The target was an acyl carrier protein from Lachnospiraceae, a member of the family that ferries growing acyl chains between enzymes. The site was a largely helical surface with adjoining loops, mixing hydrophobic, polar and acidic side chains.

Target sequence: MILDDIKEIINETFKINKEIIEMGTPLYNGGLNLNSIQLLELTVSIEEYYEKEFNPDDLTEENFSNVEKLCQLIEEKLL

The starting binder was a 112-residue nanobody: EVQLVESGGGLVQAGGSLRLSCVASGIRPSLIDVAWYRQPPGNERDWVATIIMFFPEYADSVKGRFTVSRDNAKNTLYLQMNSLEPEDTATYYCWDGIRNIWGQGTLVTVSS

In silico complex, binder last:
């Protein structure tokens, strides 16, 4: 369910095909290969979707390393 | 409204070190897209270093000598300056890229 939301957000924000997005897909340094500006855009899009802001301390390399980590962060902090 | 206040500037001899601070205050300050710039006497303001999310970037002239960091609990951006050279003499400004807000600056003078 969170995975489906993230696939939709990524598709709408970056026009990346949802079929290549899986739990293990890296967000940066491979996979979707997002840069720092795109990661910020993704963060803002997620916050708008769930209508809640991340604590900046949670915006870490590990939490944004792949789709699974990002889904876990969302479940723990935004839901 | 968010305000930025720089501090830590001063006179230092070449080869020395200095740490600058930029404290953000106001309603919900956050330091997600922040930078240091500097303006040498009689010159334009030049980019020094930036943090976006968790990615620091540096101007070529300061790589290996300067380190940008932040402490979110204190809403403070830091610039650690090592191996200072007379060419580093400038007023240093912090900048919030989300709000497009500048601090008032802190003067760094590096003597030979």
């Amino acid at each position: 369910m969170i995975l489906d939301d993230i696939k939709e957000i990524i598709n709408e924000t970056f026009k990346i095909n949802k079929e290549i997005i899986e739990m293990g897909t890296p967000l940066y340094n491979g996979g979707l290969n997002l840069n720092s500006i795109q990661l910020l855009e993704l963060t803002v899009s997620i916050e708008e979707y769930y209508e809640k802001e991340f604590n900046p301390d949670d915006l870490t390399e590990e939490n944004f390393s792949n789709v699974e980590k990002l889904c876990q962060l969302i479940e723990e902090k935004l839901l | 409204e968010v305000q930025l206040v720089e501090s830590g500037g001063g006179l230092v001899q070449a080869g020395g070190s200095l740490r600058l601070s930029c404290v953000a205050s106001g309603i919900r300050p956050s330091l997600i897209d922040v930078a240091w710039y500097r303006q040498p006497p009689g010159n334009e303001r030049d980019w020094v270093a930036t943090i976006i999310m968790f990615f620091p970037e540096y101007a070529d002239s300061v790589k290996g000598r300067f380190t940008v960091s932040r402490d979110n609990a204190k809403n403070t951006l830091y610039l650690q300056m090592n191996s200072l050279e007379p060419e580093d003499t400038a007023t240093y400004y912090c900048w919030d890229g989300i709000r497009n807000i500048w601090g008032q600056g802190t003067l760094v003078t590096v003597s030979s």

All structures and binding outcomes here came from computation, not experiment. Residues are numbered sequentially along each chain, not by an antibody scheme.

At the start, CDR2 made most of the contacts, laying binder I52, M53, F54 and F55 over the patch around target L39, L40, L59 and F64. In CDR1, binder I32 touched target L59 and binder R28 formed a salt bridge with target E53. Framework N72 hydrogen-bonded to target D57.

The first step applied R28Y, S30M and M53H to the binder, and predicted binding fell sharply. No reliable pose emerged. Losing the salt bridge, or putting a polar histidine among target L39, L40, L59 and F64, could each have been costly.

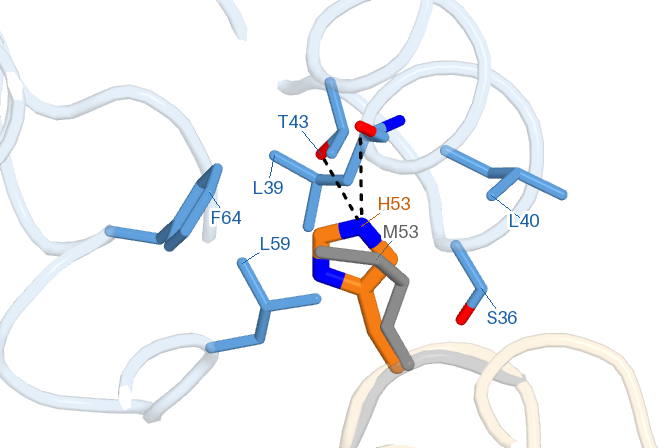
M53H beside target L39, L40, L59 and F64, with the old side chain gray, the new one orange and target residues blue. In every panel, a dashed line is a polar contact in that particular model; a bond that most other predictions lack is treated as absent in the text.

For F54I, the direction of predicted binding was steeply downward. The binder's phenylalanine had reached target Y28, L39, L59, T60, E61 and F64. The variant could not be placed with confidence, but a branched isoleucine presumably substituted poorly for that broad, flat ring.

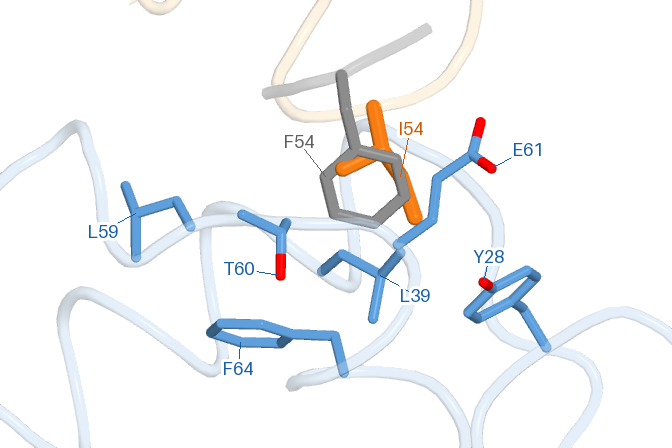
F54I with target Y28, L39, L59, T60, E61 and F64.

The variant carrying I52V and F55Y had lower computed affinity than the start. Binder I52 had rested on target S36 and L40, and binder F55 on target Y28, S36 and L39. With the new pose uncertain, neither the missing methyl nor the added hydroxyl could be singled out.

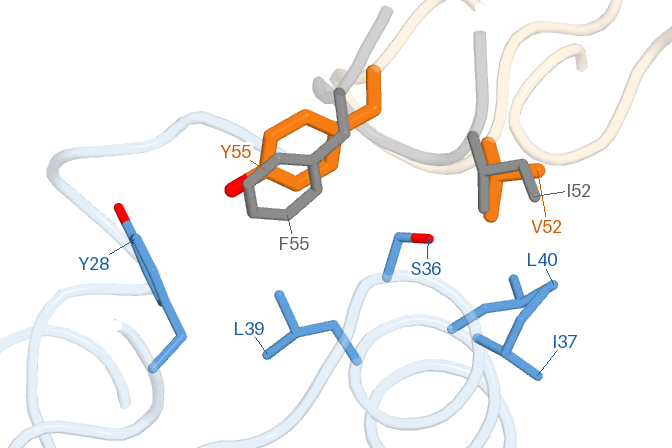
I52V and F55Y near target Y28, S36, L39 and L40.

According to the model, S30R, I32L and I98M together likely enhanced binding by a wide margin. Where serine had only grazed target P56, binder R30 formed salt bridges with target E47 and E53, lay against P56 and hydrogen-bonded to the backbone of target F54. Binder L32 kept target L59 and added L40 and P56, while binder M98 found no steady partner. A long cation suits that acidic edge, and leucine seemed to reach more hydrophobic surface, though their shares were not separable. This design became the current lead.

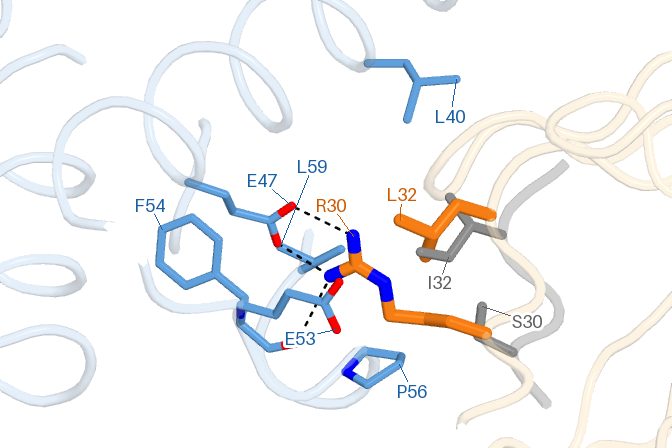
S30R and I32L with target L40, E47, E53, F54, P56 and L59.

With R30K and E57Y, the modelled interaction kept about the strength of the current lead. Lysine retained both salt bridges but lost the backbone hydrogen bond, and binder Y57 gained a hydrogen bond to target S36. Either charge was what mattered at position 30, or a loss and a gain cancelled. Neither swap was kept.

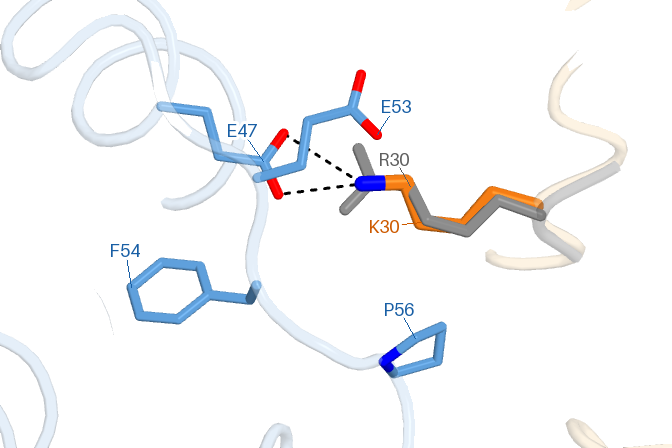
R30K beside target E47, E53, F54 and P56.

When I52W and F54L were applied, predicted binding dropped heavily, and the complex had no dependable arrangement. Tryptophan may have been too bulky for the isoleucine's place against target S36, I37 and L40, while leucine removed the widely connected ring at binder position 54.

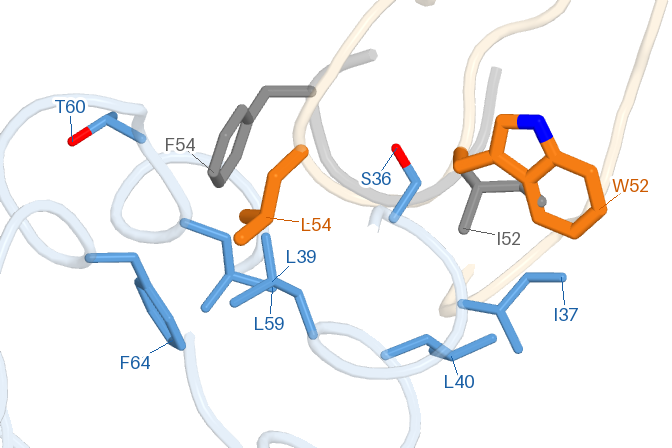
I52W and F54L among target S36, I37, L39, L40, L59 and F64.

The next step paired R28Y with F54R, and the prediction pointed far downward. Binder R28 now only brushed target E53, and tyrosine held no contact there. Binder R54 found a salt bridge to target D57 but gave up target Y28, L39, E61 and F64, suggesting that an ion pair was a poor trade for aromatic packing.

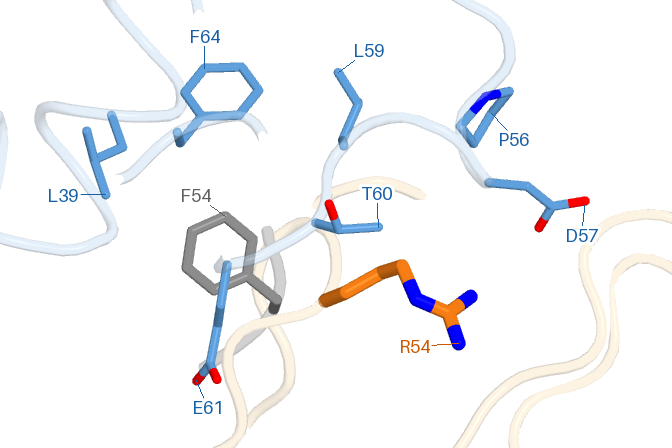
F54R with target L39, D57, L59, T60, E61 and F64.

For the F54H and F55L variant, computed affinity was far below the current lead's. Histidine hydrogen-bonded to target Y28 but lost the target's hydrophobic L39, L59 and F64, and binder L55 kept only target S36. A polar ring apparently could not do the phenylalanine's job, although the leucine may have shared the blame.

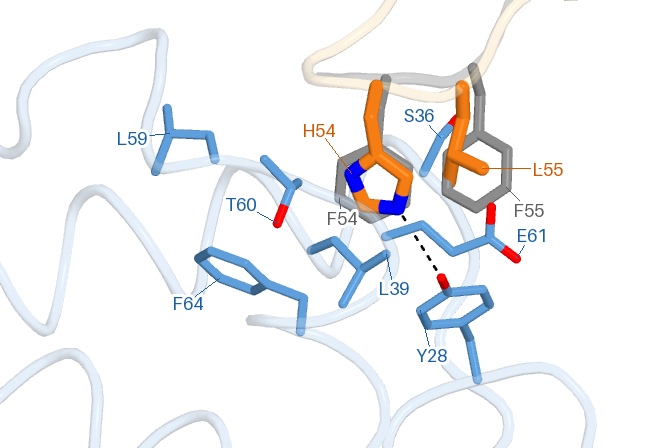
F54H and F55L near target Y28, S36, L39, L59 and F64.

By the model's account, R30S, V34M and M98I likely diminished binding. Binder positions 34 and 98 had no lasting contact before or after, whereas serine gave up everything arginine had done around target E47 and E53. That made position 30 the likeliest cause.

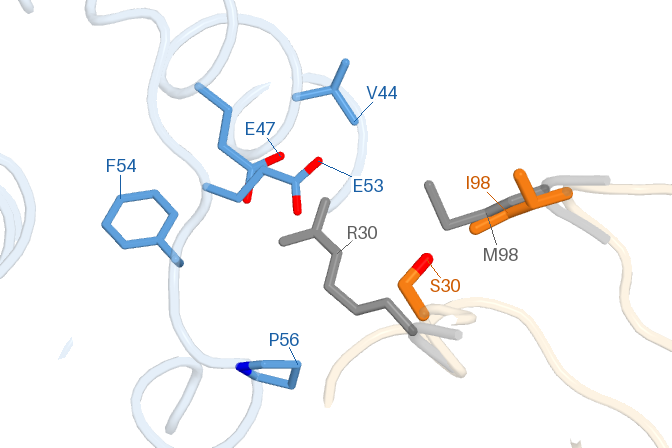
R30S and M98I with target V44, E47, E53, F54 and P56.

The interaction made by the L32I and D33T variant lost much of its predicted strength. Binder I32 still touched target P56 and L59 but no longer L40, and binder position 33 only skimmed L40 either way. CDR2 also lost contacts with target I37, T43 and L59, so the adjacent beta-branched residues may have disturbed how the binder sat.

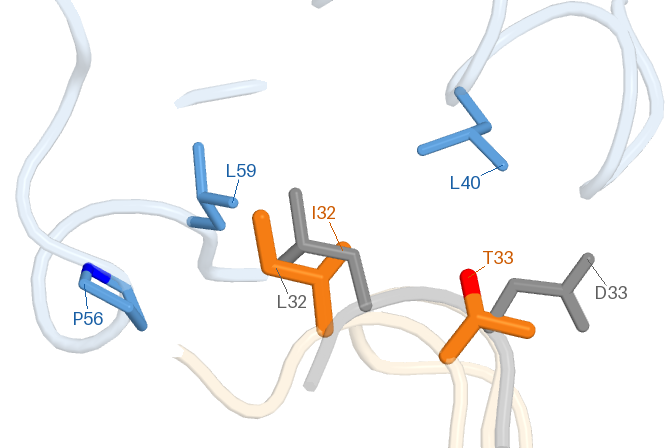
L32I and D33T beside target L40, P56 and L59.

Applying M53Y and F55L sent predicted binding far down and left the pose unresolved. Binder M53 had nestled among target L39, L40, T43, L59 and F64, where a rigid tyrosine might not fit, but the second swap clouded that reading.

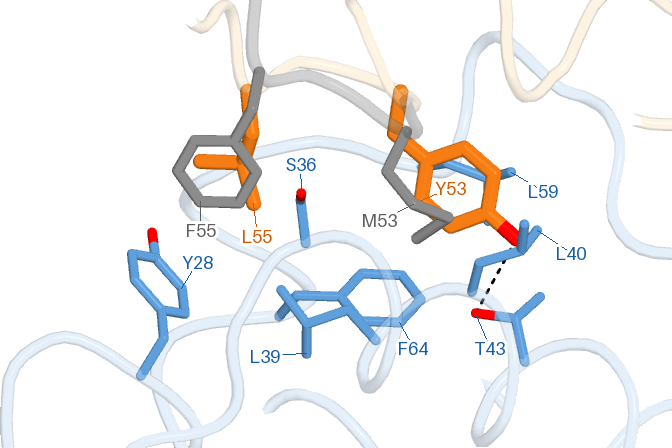
M53Y and F55L among target Y28, S36, L39, L40, T43, L59 and F64.

For F54G alone, the predicted direction was downward. Glycine kept none of the ring's contacts, though binder F55 picked up target E61. The penalty was milder than isoleucine's had been in the starting design, hinting that an ill-fitting side chain here could cost more than a gap.

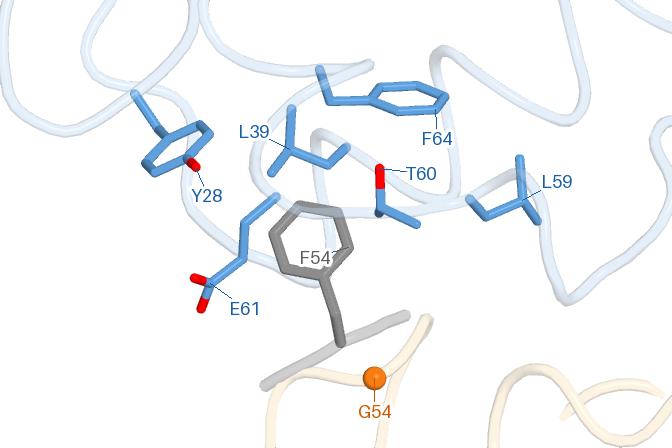
F54G with target Y28, L39, L59, T60, E61 and F64.

The variant with F54N and F55W showed decreased computed affinity. Asparagine hydrogen-bonded to the backbone of target L59, and tryptophan held target Y28, S36 and L39 while adding E61. These gains apparently did not repay the packing lost with binder F54.

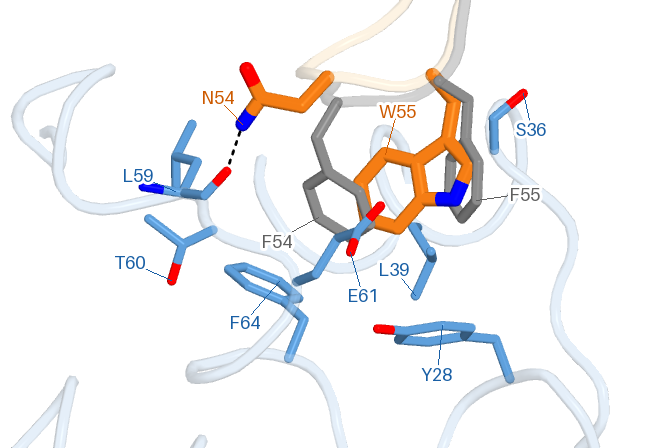
F54N and F55W near target Y28, S36, L39, L59 and E61.

The model indicated that M53L likely enhanced binding. Leucine touched only target L39 and L40, dropping methionine's contacts with T43, L59 and F64, and binder F54 lost target L39. The contacts did not explain the gain, though a less flexible hydrophobic side chain may cost less to hold in place. The swap joined the current lead.

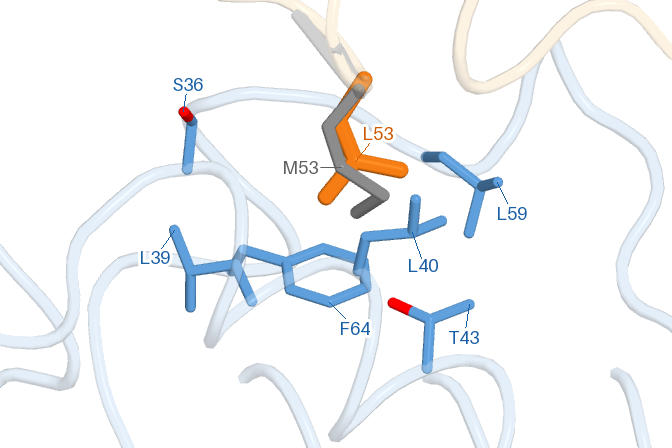
M53L among target L39, L40, T43, L59 and F64.

With R30W and F55Q, the modelled interaction was much weaker than that of the current lead. Tryptophan lay on target P56 without the salt bridges or backbone hydrogen bond. Glutamine hydrogen-bonded to target S36 but let go of target Y28 and L39. Both charge pairing and hydrophobic cover had suffered.

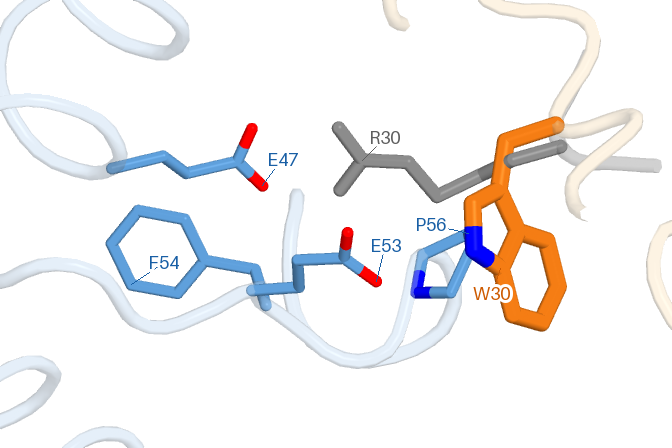
R30W beside target E47, E53, F54 and P56.

When I52L was applied alone, predicted binding went down steeply. Leucine touched the same target residues, S36, I37 and L40, so the contacts offered no explanation. Isoleucine's exact shape may have mattered, either against the helix or in supporting CDR2.

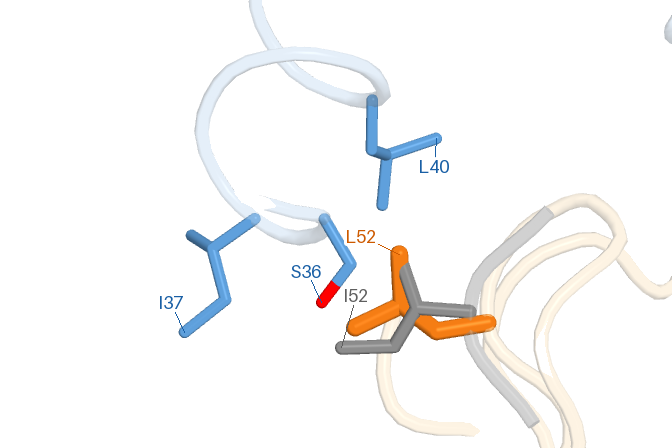
I52L against target S36, I37 and L40.

For R30D with F55D, predicted binding headed sharply downward. Binder D30 kept only target P56 and put a negative charge near target E47 and E53, where repulsion would be expected. Binder D55, like glutamine before it, hydrogen-bonded to target S36 while losing target Y28 and L39.

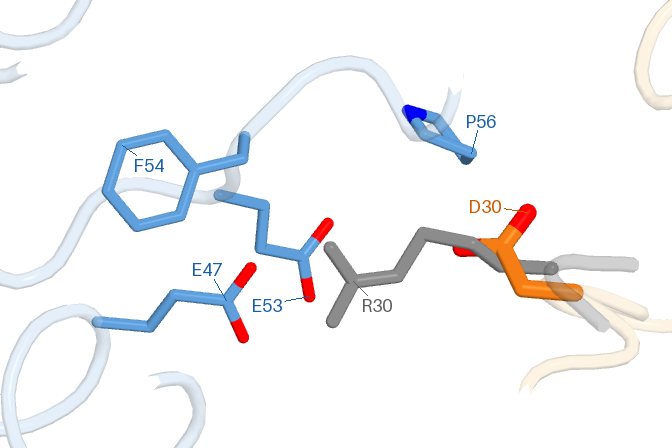
R30D beside target E47, E53, F54 and P56.

The D33Y and F55I variant had higher computed affinity than the current lead. Aspartate had by now been touching target L40, and tyrosine covered both I37 and L40, plausibly a better match for that hydrophobic helix face. Binder I55 kept target Y28 and S36 but not L39. Elsewhere, binder M98 gained target L40 and binder F54 lost target L59. Neither swap was tested alone, and both were kept.

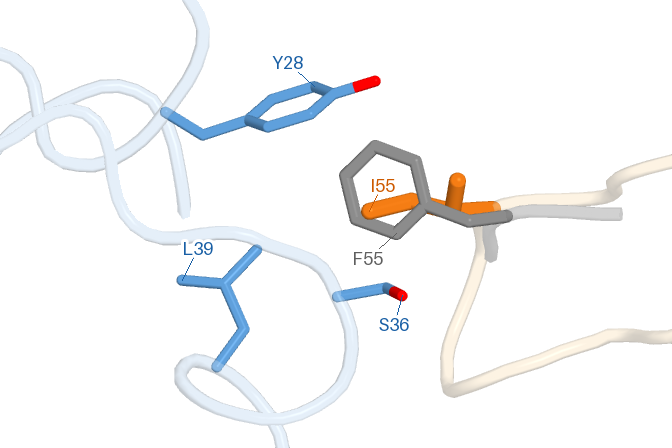
F55I near target Y28, S36 and L39.

The best design overall carried S30R, I32L, D33Y, M53L, F55I and I98M. Its interface was modelled with confidence, and it was predicted to bind far better than the start.

Final sequence: EVQLVESGGGLVQAGGSLRLSCVASGIRPRLLYVAWYRQPPGNERDWVATIILFIPEYADSVKGRFTVSRDNAKNTLYLQMNSLEPEDTATYYCWDGMRNIWGQGTLVTVSS

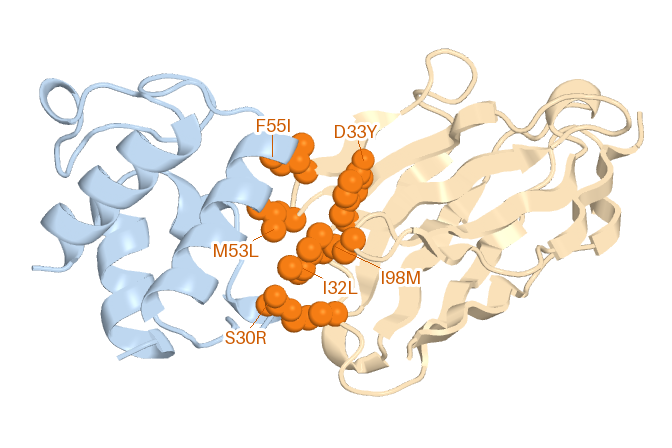
The whole final complex, with the target pale blue, the binder pale orange and side chains that differ from the start as orange spheres.

Against this target, the predictions favored a closely fitted hydrophobic CDR2: isoleucine at binder 52 against target S36, I37 and L40, leucine at binder 53 on target L39 and L40, and phenylalanine at binder 54 across target Y28, T60, E61 and F64. In CDR1 they favored a long positive side chain at 30, arginine or probably lysine, facing target E47 and E53, with leucine at 32 reaching target L40, P56 and L59. Tyrosine at binder 33 and isoleucine at 55 were favored as a pair.

The predictions argued against replacing binder I52 or F54, even conservatively, and against removing or reversing the charge at 30. On the weaker evidence of combined swaps, they also disfavored rings at binder 53 and trading hydrophobic packing at 55 for a hydrogen bond.